Researcher: The target is a winged helix-turn-helix transcriptional regulator from Rhizobiaceae: MTNNVVNIAENNKNARRLISIIEEFRKLDPEIQAQTITLFLLVVARPGITMKELVQQTGLASSSVSRNISALGERHRNGEPGHGLVRAYEDPQDRRTKRVDVTAQGRRVYETLITILAGGRPE

The starting design is a 65-residue minibinder: SDEEFDEFVGFLRLLVELAPSYWDYERARERGEDVGEAEERFQRALERALRMFENFLAEAERRRS

How does it sit?

Modeller: Every structure and binding effect here comes from prediction, not laboratory testing. The binder's first helix lays Phe5, Leu12, Leu15 and Trp23 along a largely hydrophobic target surface that includes Ile22, Leu41 and Leu42. Its second helix covers target Asn14, Ala15 and Leu18.

Researcher: In the binder, is phenylalanine in place of Leu15, with tyrosine in place of Phe53, favourable or unfavourable?

Modeller: Strongly unfavourable, as predicted. Leu15 originally touches target Ile22, and Phe53 the patch around target Leu18. This candidate has no reliable pose, so contacts cannot explain the loss.

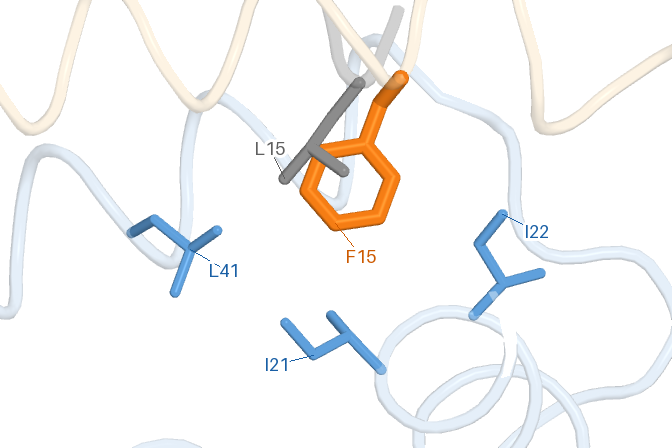
Phenylalanine in place of Leu15 near target Ile21, Ile22 and Leu41, with the old side chain gray, the new orange and target residues blue. Throughout, dashed lines are the polar contacts of just the one model drawn; the text follows the consensus of the predictions, so the two can differ.

Researcher: Does the binder hold more strongly with leucine in place of Glu39, tyrosine in place of Leu50 and glutamate in place of Leu57?

Modeller: No, predicted binding is far weaker, with no dependable placement. Leu50 normally nestles against target Asn14, Ala15 and Leu18, where tyrosine may be too bulky, though the substitutions cannot be separated.

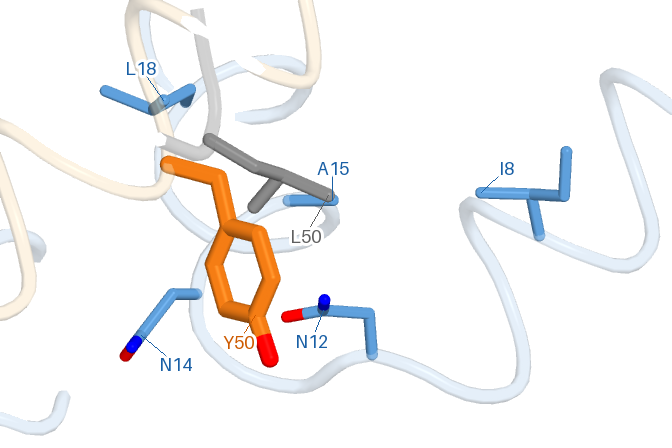
Tyrosine in place of Leu50, near target Asn14, Ala15 and Leu18.

Researcher: Which way does binding move with aspartate in place of Phe5 and glycine in place of Glu39?

Modeller: Sharply downward in the prediction, leaving the pose uncertain. Phe5 covers target Leu42 and Ala45, which probably suit a charge poorly. Glycine may also loosen the helix where Glu39 meets target Val5.

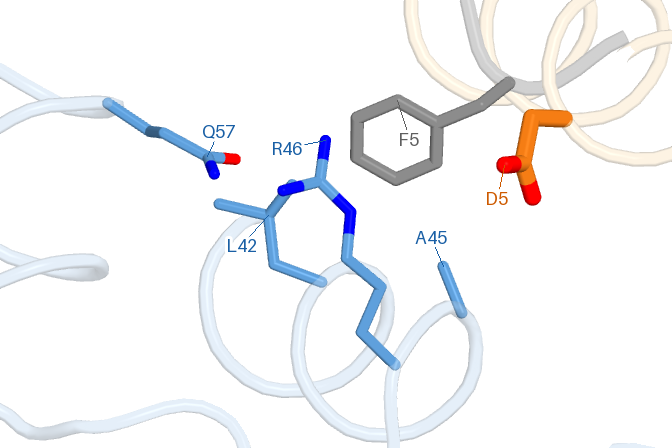
Aspartate in place of Phe5, near target Leu42, Ala45 and Arg46.

Researcher: Are glutamate in place of Phe5, valine in place of Tyr25 and leucine in place of Glu54 favourable?

Modeller: They are predicted to be very unfavourable, and no convincing pose emerges. Again an acid replaces the ring, while the side chains touching target Val5 and hydrogen-bonding to target Asn14 also change. The starting design remains the incumbent.

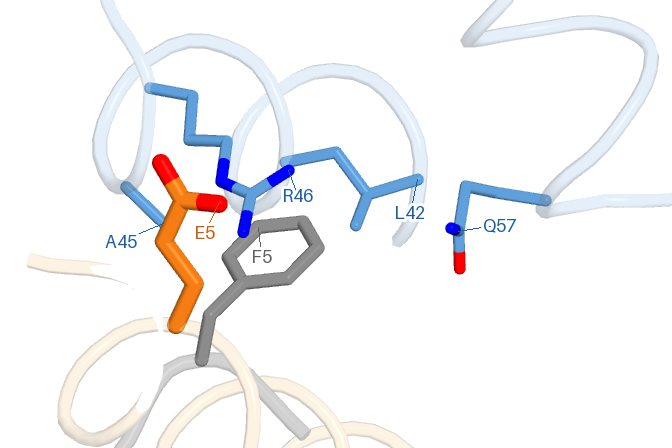
Glutamate in place of Phe5, overlaid on the earlier pose near target Leu42 and Arg46.

Researcher: Is binding stronger with glutamate in place of Asp2, glutamine in place of Pro20 and phenylalanine in place of Trp23?

Modeller: Yes, it is predicted to be stronger, making this the incumbent. Phe23 keeps target Ile22 and Arg26 and trades Ile32 for Ile37, while position 2 loses its salt bridge to target Arg46. Removing proline may steady the helix, but no substitution earns sole credit.

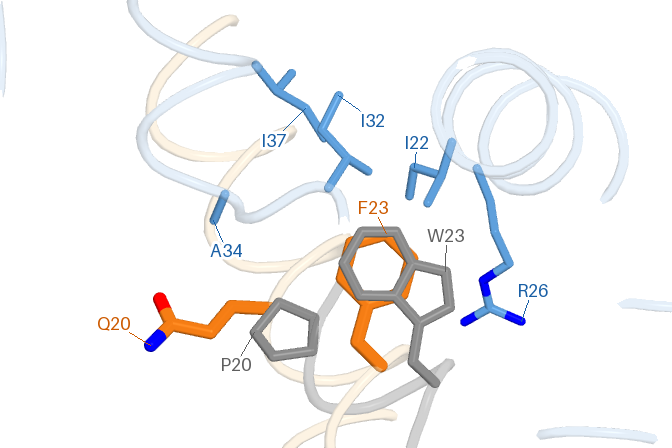
Phenylalanine in place of Trp23 and glutamine in place of Pro20, near target Ile22, Arg26 and Ala34.

Researcher: In which direction does arginine in place of Val16 take binding?

Modeller: Upward: modelled binding improves, and arginine stays. Valine touches target Ala34 and Thr38; arginine lies along target Ala34 and Gln35 and hydrogen-bonds to the backbone of Thr58. Its length probably brings a polar partner within reach.

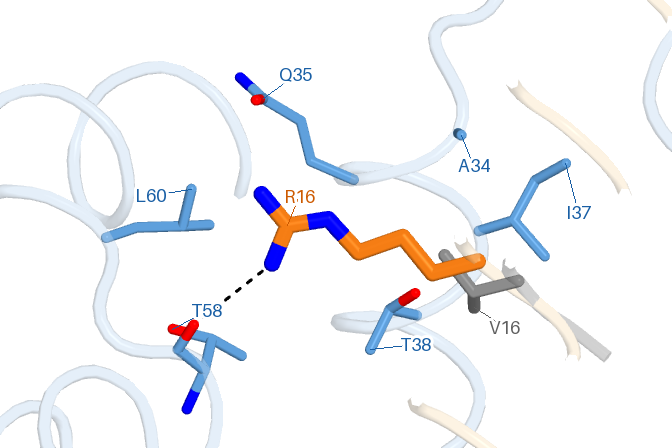
Arginine in place of Val16, near target Ala34, Gln35 and Thr58.

Researcher: Is leucine in place of Ala19, with tryptophan in place of Glu54, favourable?

Modeller: Markedly unfavourable, by prediction. Leu19 additionally reaches target Ile37, but position 54 loses its hydrogen bond to target Asn14, and binder Leu15 leaves target Ile22. Either crowding or the lost bond could be responsible.

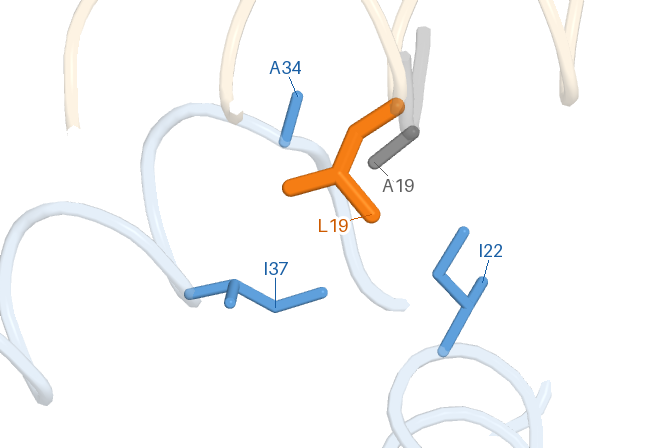
Leucine in place of Ala19, near target Ile22, Ala34 and Ile37.

Researcher: Does glutamine in place of Glu39 strengthen binding?

Modeller: No, predicted binding is comparable, so the incumbent stands. Glutamate only grazes target Asn4, whereas glutamine meets target Asn3 and Val5 and hydrogen-bonds to the Thr2 backbone. That terminus may be too mobile to reward contact.

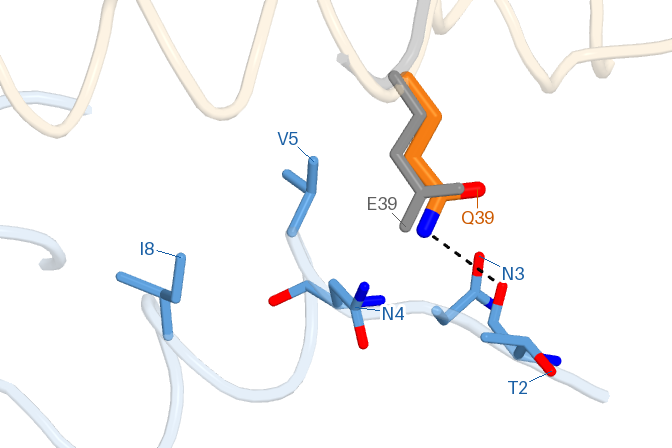
Glutamine in place of Glu39, near target Thr2, Asn3 and Val5.

Researcher: Which way does isoleucine in place of Phe53 shift binding?

Modeller: Downward: computed binding deteriorates. The ring spans target Asn14, Arg17, Leu18 and Leu117, while isoleucine retains only Leu18, suggesting that this patch needs a broad side chain.

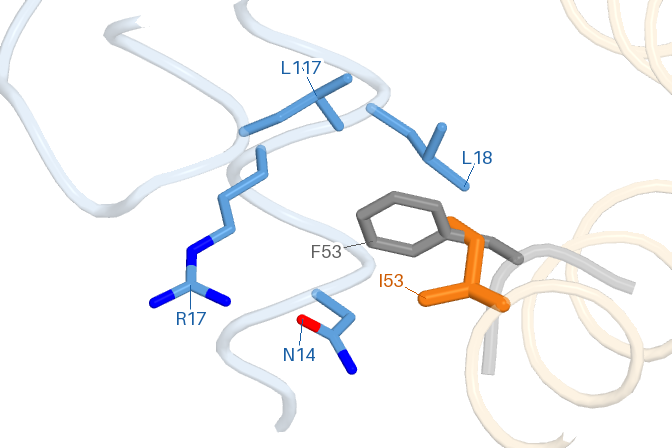
Isoleucine in place of Phe53, near target Asn14, Arg17, Leu18 and Leu117.

Researcher: On the present incumbent, is phenylalanine in place of Leu15, with tyrosine in place of Phe53, favourable?

Modeller: Favourable in this prediction, and both are kept. Where leucine meets only target Ile22, Phe15 adds target Leu18, Ile21, Ile37 and Leu41, plausibly filling a hydrophobic hollow. Tyr53 retains target Asn14, Leu18 and Leu117. The same pair fares badly on the starting design, so its value apparently depends on the intervening substitutions.

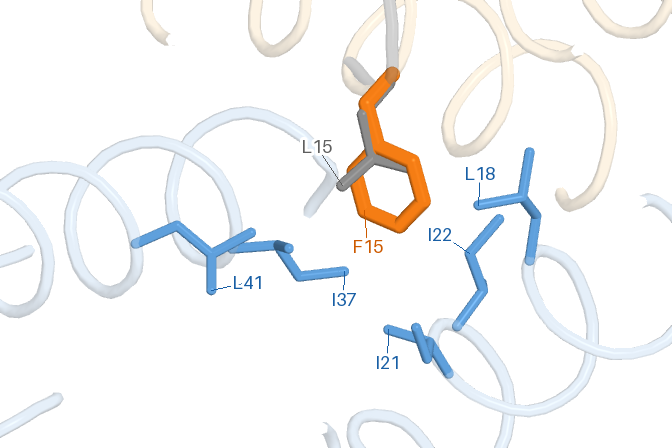
Phenylalanine in place of Leu15, near target Leu18, Ile21, Ile22, Ile37 and Leu41.

Researcher: Do arginine in place of Asp6, arginine in place of Glu30 and lysine in place of Met52 tighten binding?

Modeller: No, it is modelled as comparable, and none is kept. Positions 6 and 52 make no lasting target contact either way. Arg30 puts a like charge near target Arg26, with no evident net cost.

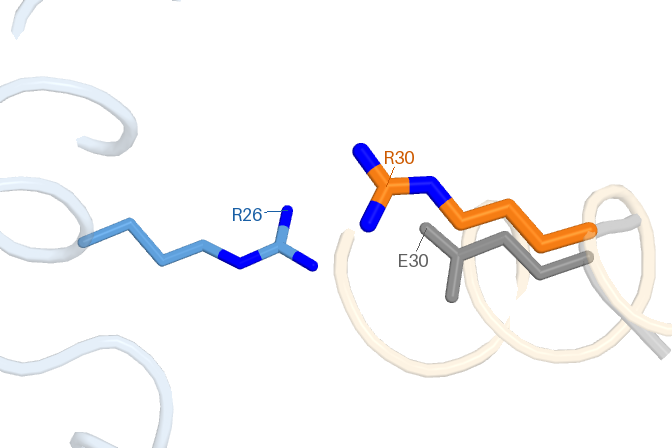
Arginine in place of Glu30, near target Arg26.

Researcher: Where does binding go with asparagine in place of Ser21, leucine in place of Glu26 and leucine in place of Phe56?

Modeller: Upward, by prediction, giving a new incumbent. Glu26 only brushes target Arg26, whereas leucine rests against it, perhaps along its hydrocarbon stem. Positions 21 and 56 have no steady target contact but could contribute indirectly.

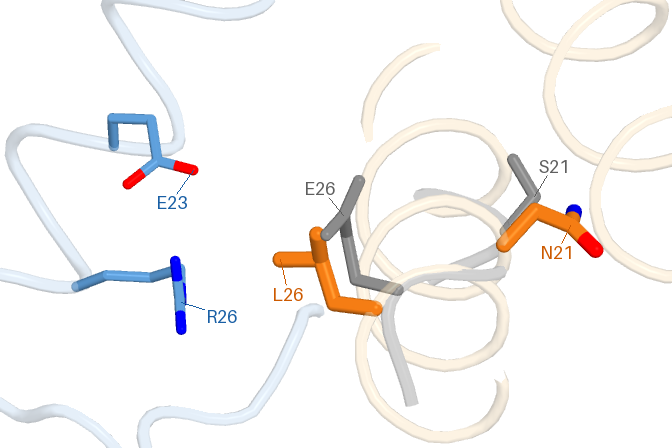
Leucine in place of Glu26 and asparagine in place of Ser21, near target Glu23 and Arg26.

Researcher: Is glutamate in place of Arg44 favourable or unfavourable?

Modeller: Neither; the prediction looks neutral, and arginine stays. Neither side chain consistently engages the target, which probably explains why reversing the charge matters little.

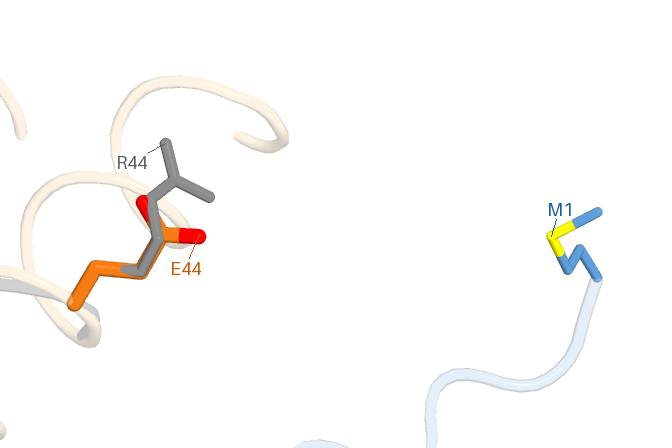
Glutamate in place of Arg44, shown with target Met1.

Researcher: Is binding stronger with tryptophan in place of Phe11, glycine in place of Leu46 and arginine in place of Glu47?

Modeller: No, it is expected to be much weaker. Glycine gives up leucine's contacts with target Ile8 and Ala15 and may destabilise the helix. Positions 11 and 47 scarcely engage the target before or after, but may share the blame.

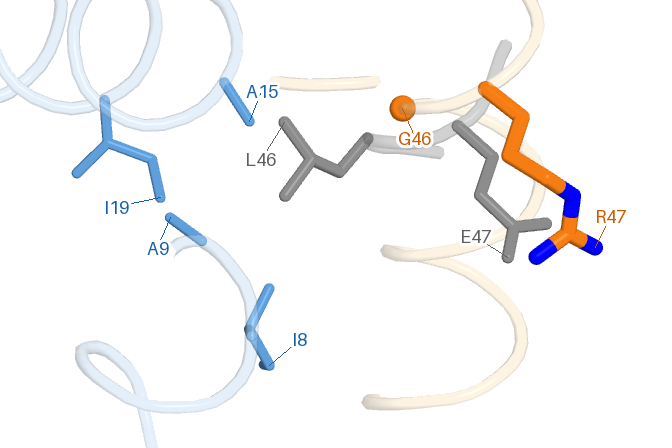
Glycine in place of Leu46 and arginine in place of Glu47, near target Ile8 and Ala15.

Researcher: Which way does binding move with isoleucine in place of Phe8 and isoleucine in place of Ala19?

Modeller: No directional change is predicted, so the incumbent holds. Position 8 loses target Leu41 while position 19 gains target Ile37, which binder Phe15 relinquishes. Gains and losses may cancel.

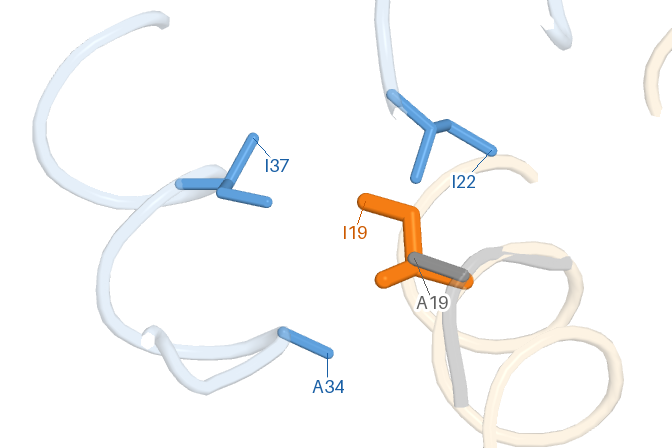
Isoleucine in place of Ala19, near target Ile22, Ala34 and Ile37.

Researcher: Are valine in place of Tyr22, tyrosine in place of Leu46 and leucine in place of Tyr53 favourable?

Modeller: Highly unfavourable in the prediction, with no trustworthy pose. Valine cannot reproduce Tyr22's hydrogen bond to target Glu23, position 53 loses its ring, and Tyr46 might crowd target Ile8 and Ala15. Any of these could matter.

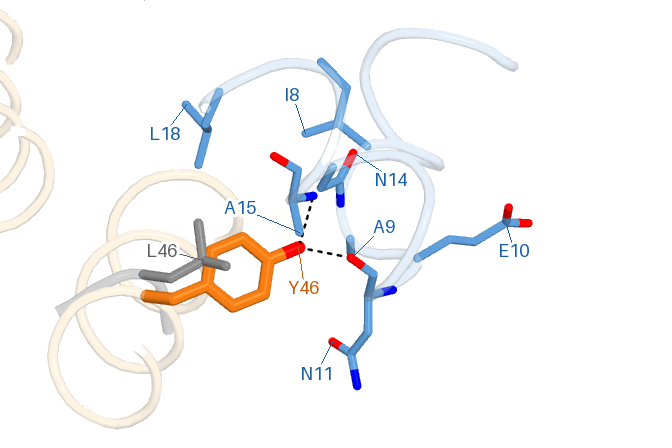
Tyrosine in place of Leu46, near target Ile8 and Ala15.

Researcher: Does a candidate with glutamine in place of Leu12, arginine in place of Tyr22 and valine in place of Phe23 bind more strongly?

Modeller: No, computed binding is far weaker, and its placement is unresolved. Leu12 normally covers target Leu41 and Leu42, and both rings touch target Ile22. Polar or smaller replacements probably strip away that hydrophobic cover.

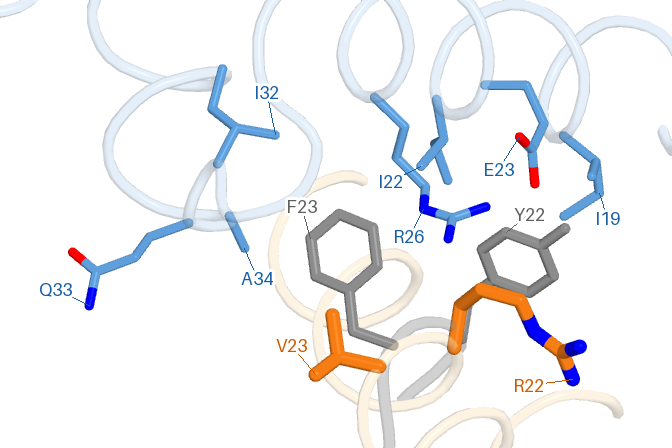
Arginine in place of Tyr22 and valine in place of Phe23, overlaid on the earlier pose near target Ile22, Glu23 and Arg26.

Researcher: Which design is best overall?

Modeller: The incumbent, predicted to bind far better than the start: SEEEFDEFVGFLRLFRELAQNYFDYLRARERGEDVGEAEERFQRALERALRMYENLLAEAERRRS

It carries forward Glu2, Phe15, Arg16, Gln20, Asn21, Phe23, Leu26, Tyr53 and Leu56. In its confidently modelled interface, Glu2 does form a salt bridge with target Arg46.

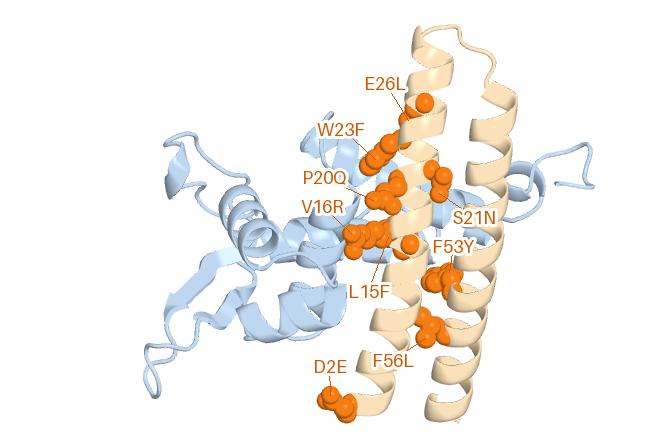
The final complex, target pale blue and binder pale orange, with side chains that differ from the start as orange spheres.

Researcher: What does this target want from a binder?

Modeller: The predictions favour a hydrophobic first-helix face, with binder Phe5, Leu12, Phe15 and Phe23 covering the surface around target Ile22, Leu41 and Leu42, although Phe15 appears to depend on its surroundings. Alongside, binder Arg16 and Tyr22 supply hydrogen bonds, and Leu26 leans on target Arg26. On the second helix, they favour leucines at 46 and 50 and an aromatic ring at 53.

They disfavour candidates with acids at 5, glycine in the second helix, or smaller or polar replacements on the hydrophobic face, and extra contact with the target's N-terminus brings no clear gain. Of the preferred side chains, only Arg16 and the ring at 53 are supported by single substitutions; the rest are inferred from combined changes.